Side-chain swaps in a minibinder against a Thermoleophilia polyketide cyclase

This site on a polyketide cyclase from Thermoleophilia posed the problem of recognizing a surface with few polar handles. Leucines, a valine and a phenylalanine lay among glycines and alanines, and only a serine and two arginines offered polar side chains.

Target sequence: MRTFTAHTTVKGRHEDVFVTLIDPDCIRRWSPVDFEVEHLDGERLEAGGQARVVGRLAGLRVGFDVDVVEADGERLTLVAAGPIDLDVGYRVAPAGDGSEITASVSVRRASGFSGRVLAGATDALLAGGALEAALGRIARHAEDTEFALAC

Starting minibinder, 82 residues: NFPPGMSGAEKREALRLRPIHKARIAVILREVEAVPADEVEEEQLLGQLSFIQRTGIKTETAQKAMARIRELLVEVRALRAQ

This is the structural model for those sequences.
């Protein structure tokens, strides 16, 4: 099991930044992976809620069942189960005139051909700095005056 | 090396992704060399073939991966015909 972490600072209030992490339309704008939401409890990620998402990675179309463990305005904790099992965490806090974001992703297990390809492809993506890149995209979106309106 | 009409930003993104795609192709090669034909689906193999082709990467690893995928496709299709 490998854990990847990244950290960045962003301009903007931590409350607004947190919304970009829990709103599927906002997530689609900064995510390094294309995905479709087949089901979501409510309109945003909420503690205790569930979602079903389907994405494409390394030429494979794969589905994940997502459980939202925490979503309290500061912390977002997700557990995703599919051909690989993922633990995803974000923390947003005030920092100076803006905010700071810490993110973590852990790949816990992989099952079958799809799982092995996905685990390797995910490792390549994360080792290539995708988490840092995603945080950078979040930071650039937070600087756009239309950010709160479009997300 | 790039499609006509690609913006400078798109070209920079493609270059940034190239090492990641090479690593992904190496993973694909390793897995398709090891997987039995009865543990993989045609749709998965076609998706992986299309992915490698779209990257435009022509390394020996990419060529080997595509060749093995095509061999597996024949085997998978033969199993489905039984």
């Amino acid at each position: 099991m490998r854990t990847f972490t990244a950290h960045t600072t962003v301009k903007g209030r931590h409350e607004d930044v947190f919304v970009t992490l829990i709103d599927p339309d906002c997530i689609r704008r900064w995510s390094p992976v294309d995905f479709e939401v087949e089901h979501l409890d409510g309109e945003r990620l909420e503690a205790g809620g569930q979602a079903r998402v389907v994405g494409r990675l390394a030429g494979l179309r794969v589905g994940f069942d997502v459980d939202v463990v925490e979503a309290d305005g500061e912390r977002l904790t997700l557990v995703a189960a599919g051909p690989i099992d993922l633990d995803v965490g974000y923390r947003v806090a005030p920092a100076g005139d803006g905010s700071e974001i810490t993110a973590s992703v852990s790949v816990r297990r992989a099952s079958g051909f799809s799982g092995r390809v996905l685990a390797g492809a995910t490792d390549a993506l994360l080792a290539g700095g995708a988490l840092e890149a995603a945080l950078g995209r979040i930071a650039r979106h937070a600087e756009d005056t239309e950010f709160a309106l479009a997300c | 090396n790039f499609p006509p009409g690609m913006s400078g930003a798109e070209k920079r993104e493609a270059l940034r992704l190239r090492p990641i795609h090479k690593a992904r192709i190496a993973v694909i090669l390793r897995e398709v060399e090891a997987v039995p034909a009865d543990e993989v689906e045609e749709e998965q193999l076609l998706g992986q073939l299309s992915f490698i082709q779209r990257t435009g990467i022509k390394t020996e690893t990419a060529q080997k991966a595509m060749a093995r995928i095509r061999e597996l496709l024949v085997e998978v299709r033969a199993l489905r015909a039984q």

The binder's first helix ran along a helical stretch of the target from F113 to G128, while the following loop and second helix gathered around target F113 and reached target L60. All structures were computed rather than measured, and every effect on binding was a judgment drawn from a structure prediction model's rating of the interface. Each mutant was compared with its parent sequence, the best design up to that point. All swaps were in the binder.

1. The S7→T swap added a methyl group to a loop serine that had no consistent contact with the target. It was computed to be strongly unfavorable. The mutant could not be placed reliably on the target, a result the contacts did not explain.

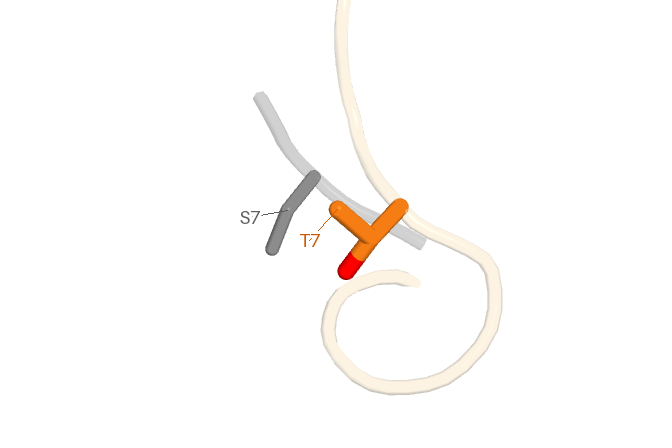
S7→T, with the old side chain gray and the new one orange; target residues, blue in close-ups, are too distant to appear here. The close-ups each come from a single predicted structure, whose polar contacts are dashed; the text follows the consensus of the predictions, so the two can differ.

2. In the first helix, I28→N replaced an isoleucine that only grazed target V117. The result was a large predicted loss, and no dependable binding mode emerged. Asparagine is polar and a poor helix former, so it may have unsettled the helix facing the target.

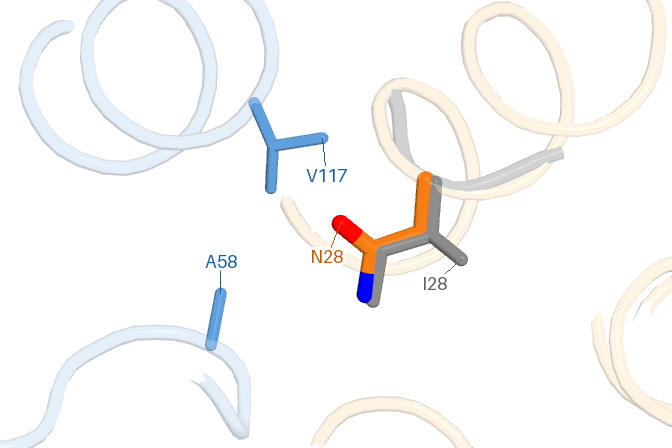
I28→N with target A58 and V117.

3. The I20→W swap enlarged a first-helix residue that rested against target L125 and G128. This mutant scored far below the parent sequence. Its position on the target was uncertain, possibly because an indole could not fit where the helices approached closely.

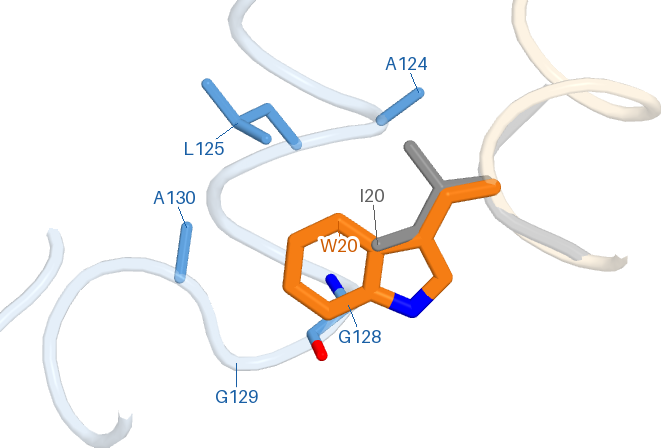
I20→W with target A124, L125, G128, G129 and A130.

4. Q44→Y + F51→M altered the second helix, where Q44 contacted target F113 and hydrogen-bonded to target S114, and F51 brushed target G59. The pair was predicted to be severely damaging and gave no credible arrangement of the complex. Crowding by tyrosine near target F113 was a plausible cause, but neither swap was tested alone.

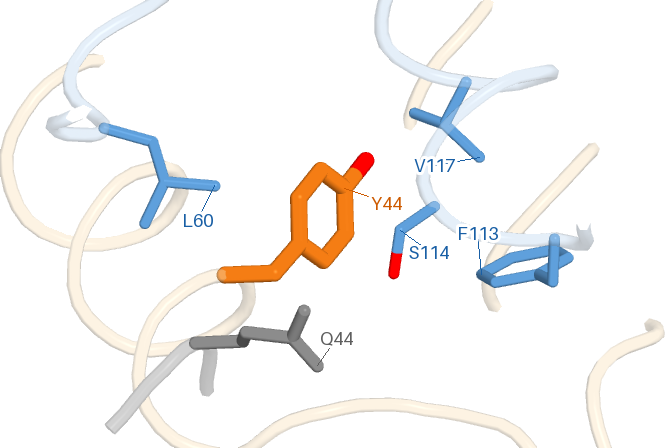
Q44→Y with target L60, F113, S114 and V117.

5. In the loop between the helices, V35→W replaced a valine lying against target F113. A large predicted loss followed, with no well-defined docking. Several binder side chains already surrounded that phenylalanine, probably leaving little room for tryptophan.

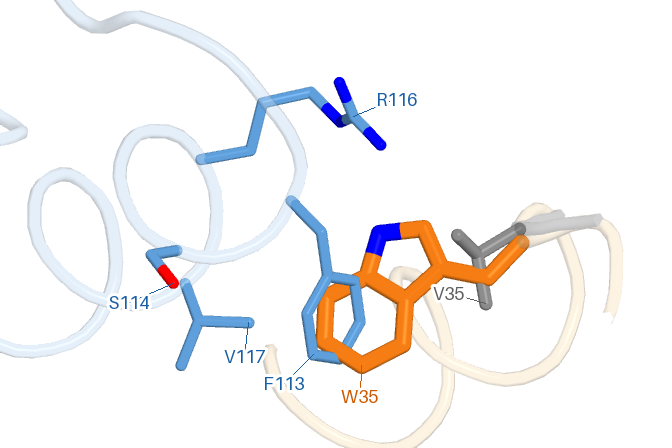
V35→W with target F113, S114, R116 and V117.

6. The E39→H swap removed a negative charge from a loop position in marginal contact with target F113. It was computed to be highly unfavorable, and the binder's placement became unreliable. So slight a contact did not account for the effect.

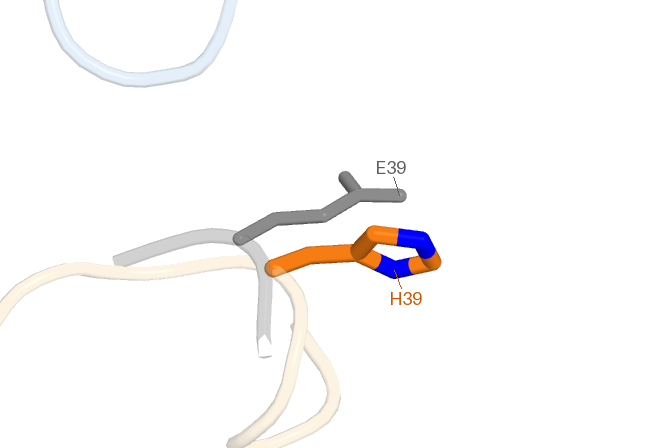
E39→H, with no target residue near enough to be drawn.

7. E41→S + F51→W shortened a loop glutamate that had no persistent target contact and enlarged the ring at the edge of target G59. The mutant scored above the starting design and became the parent sequence. S41 still made no lasting contact, and W51 only skimmed target G59. The contacts therefore left the gain unexplained, and neither swap could be credited separately.

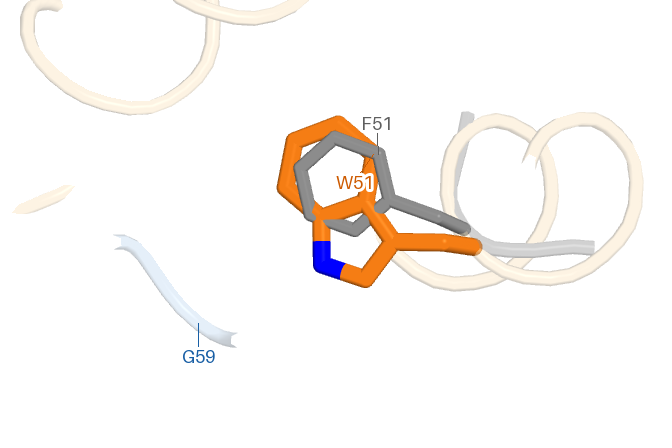
F51→W with target G59.

8. H21→R + R30→E changed two first-helix residues: H21 had no regular partner on the target, and R30 lightly touched target G120. Together the swaps were predicted to be very damaging. No trustworthy complex was obtained. Redistributing charge along the helix may have mattered, but the contacts pointed to no clear cause.

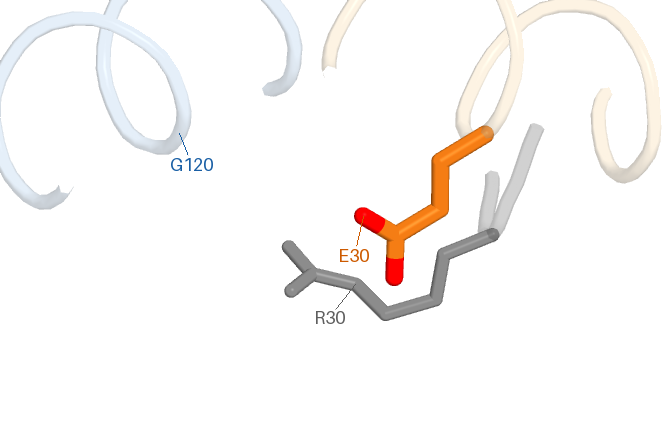
R30→E with target G120.

9. The E39→H swap, at the loop glutamate bordering target F113, was repeated in the parent sequence carrying S41 and W51. It again produced a large predicted loss and no settled binding mode. The agreement between backgrounds suggested that glutamate supported the loop, or that histidine disturbed it.

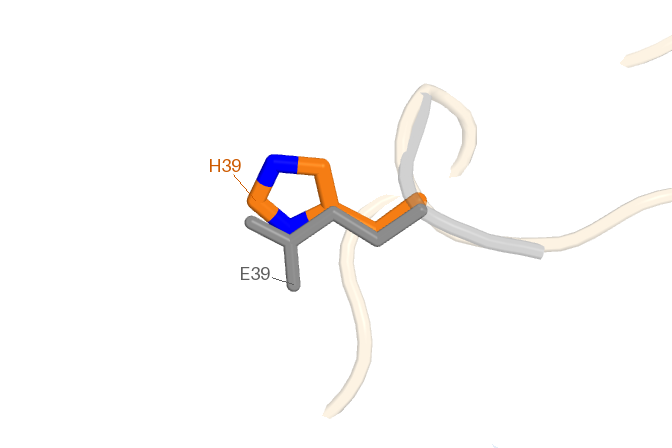
E39→H, with no target residue within drawing distance.

10. V40→A + Q44→E trimmed a loop valine touching target F113 and put a charge on the second-helix position that met target F113 and S114. This combination scored far below the parent sequence and could not be positioned with confidence. Reduced nonpolar cover for the phenylalanine and the cost of burying a carboxylate beside it were both possible reasons.

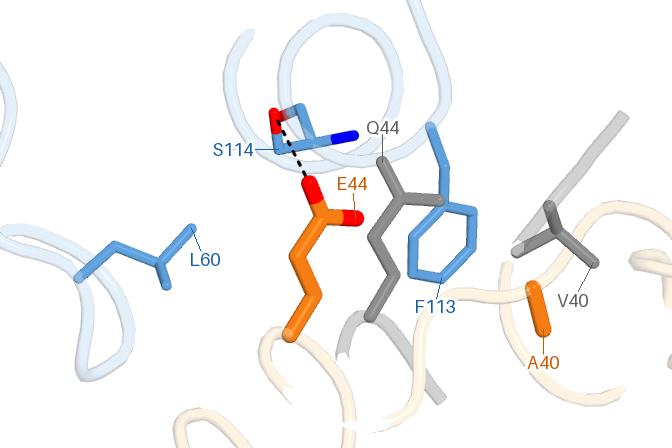
V40→A + Q44→E with target L60, F113 and S114.

11. In the second helix, Q48→L replaced a glutamine that, in this parent sequence, leaned on target F113. The swap was computed to be strongly favorable and was carried forward. L48 contacted both L60 and F113 of the target. Binder Q44 also reached target L60, and binder W51 settled against target A58 and G59. Leucine probably suited the hydrophobic surface between target L60 and F113 better than an amide did, helping to seat the neighboring turns of the helix.

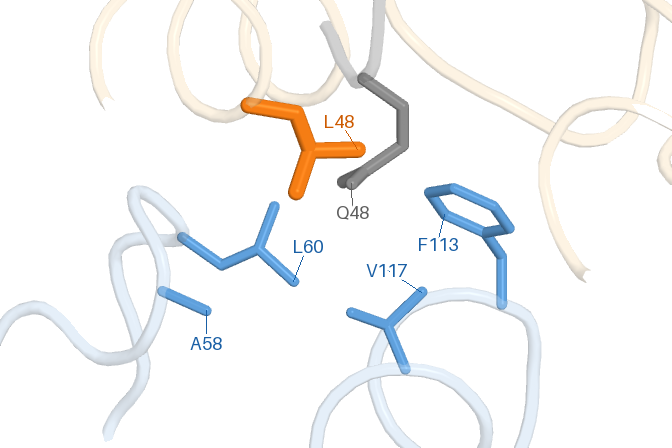
Q48→L with target A58, L60, F113 and V117.

12. The E31→W swap replaced a first-helix glutamate that lay against target F113, R116 and V117 and formed a salt bridge with that arginine. The predicted loss was large, and the mutant had no reliable orientation on the target. Removal of the charge pair, added bulk or both could have been responsible.

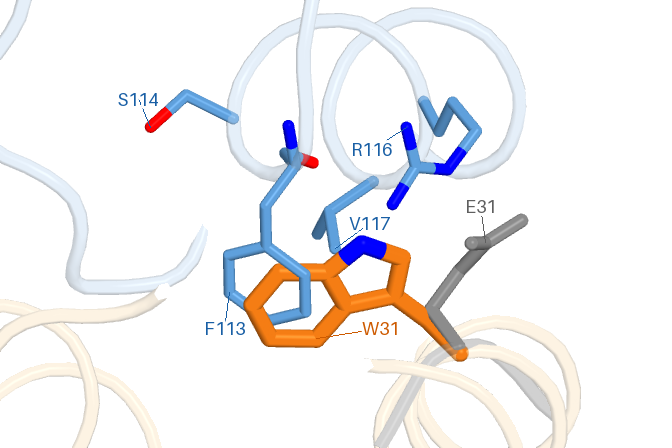
E31→W with target F113, S114, R116 and V117.

13. I20→S + E31→M exchanged the isoleucine on target L125 and G128 for a small polar residue, and the glutamate paired with target R116 for a neutral one. The mutant was computed to be highly unfavorable, with no convincing bound arrangement. Serine offered less nonpolar surface and methionine could not form a salt bridge, although their effects could not be separated.

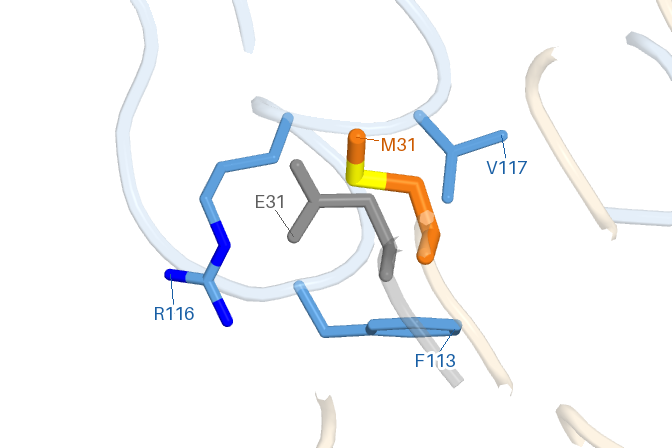
E31→M with target F113, R116 and V117.

14. With W51→Y, a phenol replaced the second-helix indole resting on target A58 and G59. This swap was predicted to be advantageous and entered the parent sequence. Y51 kept both contacts, while binder I20 gained target A124 and binder R24 formed a hydrogen bond to the backbone of target A121. The smaller ring may have fitted this target loop in a way that let the first helix sit closer.

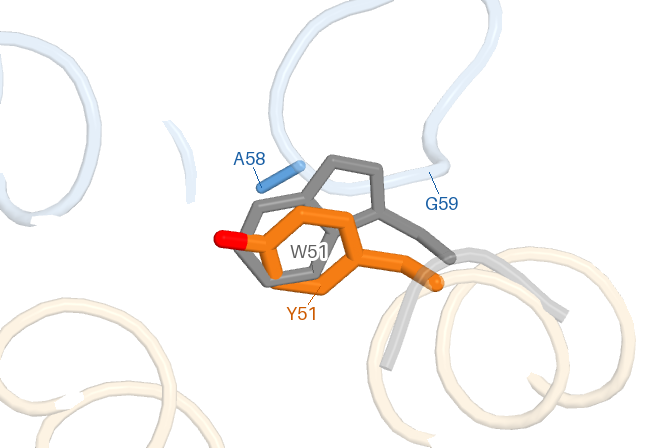
W51→Y with target A58 and G59.

15. D38→S + S50→A changed a loop residue and a second-helix residue, neither in sustained contact with the target. The pair was predicted to be tolerated, scoring about level with the parent sequence, and was not retained. The new side chains also made no regular target contact, consistent with the neutral result.

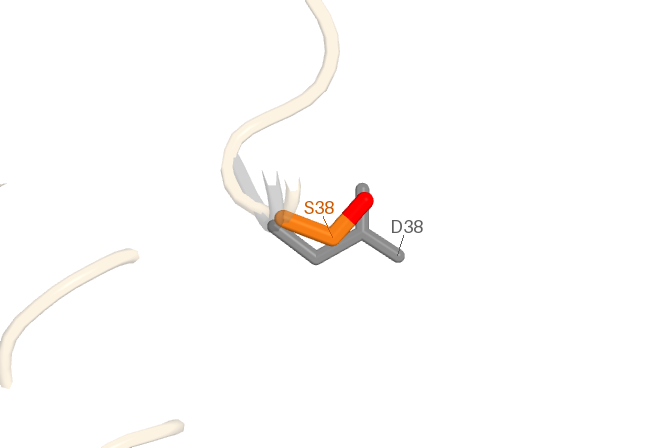
D38→S, with no target residue close enough to show.

16. The Q44→L swap removed the amide that hydrogen-bonded to target S114, at a position also touching target L60 and F113. It was computed to be roughly neutral, and the parent sequence stayed unchanged. L44 lay against the same residues without the hydrogen bond, and binder R24 picked up target L57. Added nonpolar contact may have offset the lost polar one.

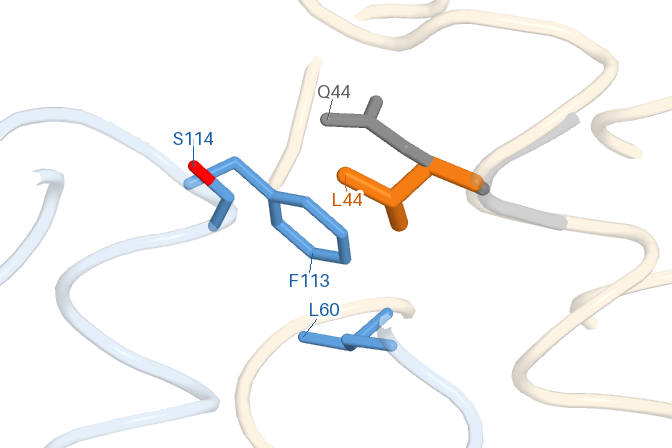
Q44→L with target L60, F113 and S114.

17. E31→I put a branched hydrocarbon in place of the glutamate that touched target F113 and V117 and paired with target R116. The mutant scored far below the parent sequence. I31 still contacted all of these residues, but the salt bridge was gone. Since the tryptophan and methionine mutants also lacked the carboxylate, the charge pair was probably what this position needed.

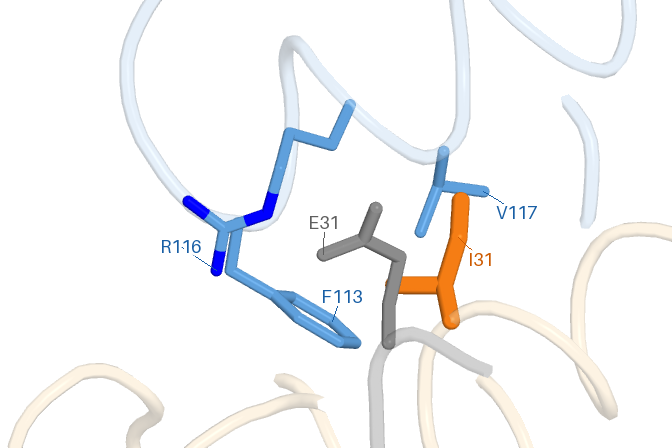
E31→I with target F113, R116 and V117.

18. The Y51→K swap replaced the ring on target A58 and G59 with a flexible, positively charged chain. It was predicted to be severely damaging and left the binding mode unresolved. Lysine presumably lacked the flat face that aromatic residues could lay against this small, uncharged loop segment.

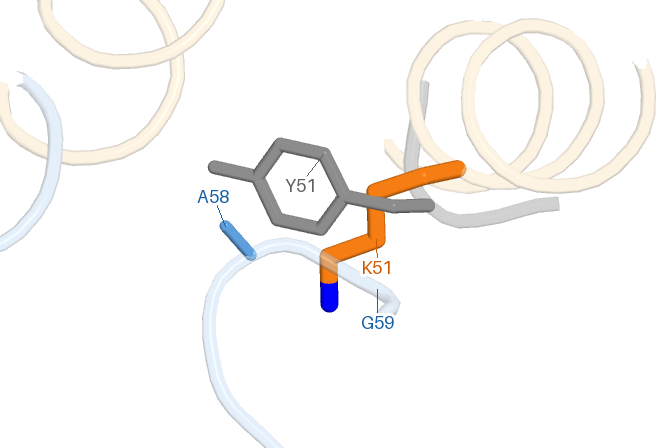
Y51→K with target A58 and G59.

The best design overall was mutant 14, which carried E41→S + Q48→L + F51→Y relative to the start. It scored far above the starting design, and its interface was predicted with confidence.

Final sequence: NFPPGMSGAEKREALRLRPIHKARIAVILREVEAVPADEVSEEQLLGLLSYIQRTGIKTETAQKAMARIRELLVEVRALRAQ

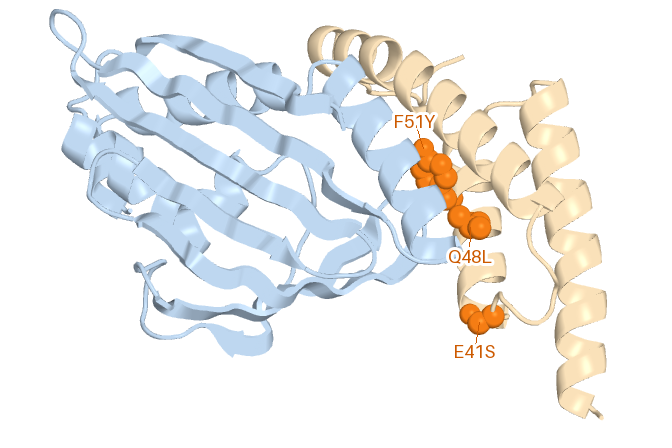
The whole final complex, with the target pale blue, the binder pale orange and the side chains that differ from the start as orange spheres.

Taken together, the predictions favored a largely nonpolar collar around target F113, built from binder V32, V35, V40 and L48 together with E31 and Q44. Leucine at binder position 48, spanning target L60 and F113, gave the clearest computed gain, while position 44 accepted glutamine or leucine about equally. The models preferred glutamate at binder position 31 to pair with target R116, and an aromatic ring at position 51 against target A58 and G59, with tyrosine ahead of tryptophan. Binder I20, R24 and V27 covered the target helix from G120 to G128, although R24 and V27, like V32, were never varied.

The predictions argued against tryptophan at binder positions 20, 31 and 35, a neutral residue at 31, asparagine at 28 and lysine at 51. They also disfavored threonine at 7 and histidine at 39, so a position with little target contact could not be assumed free to change.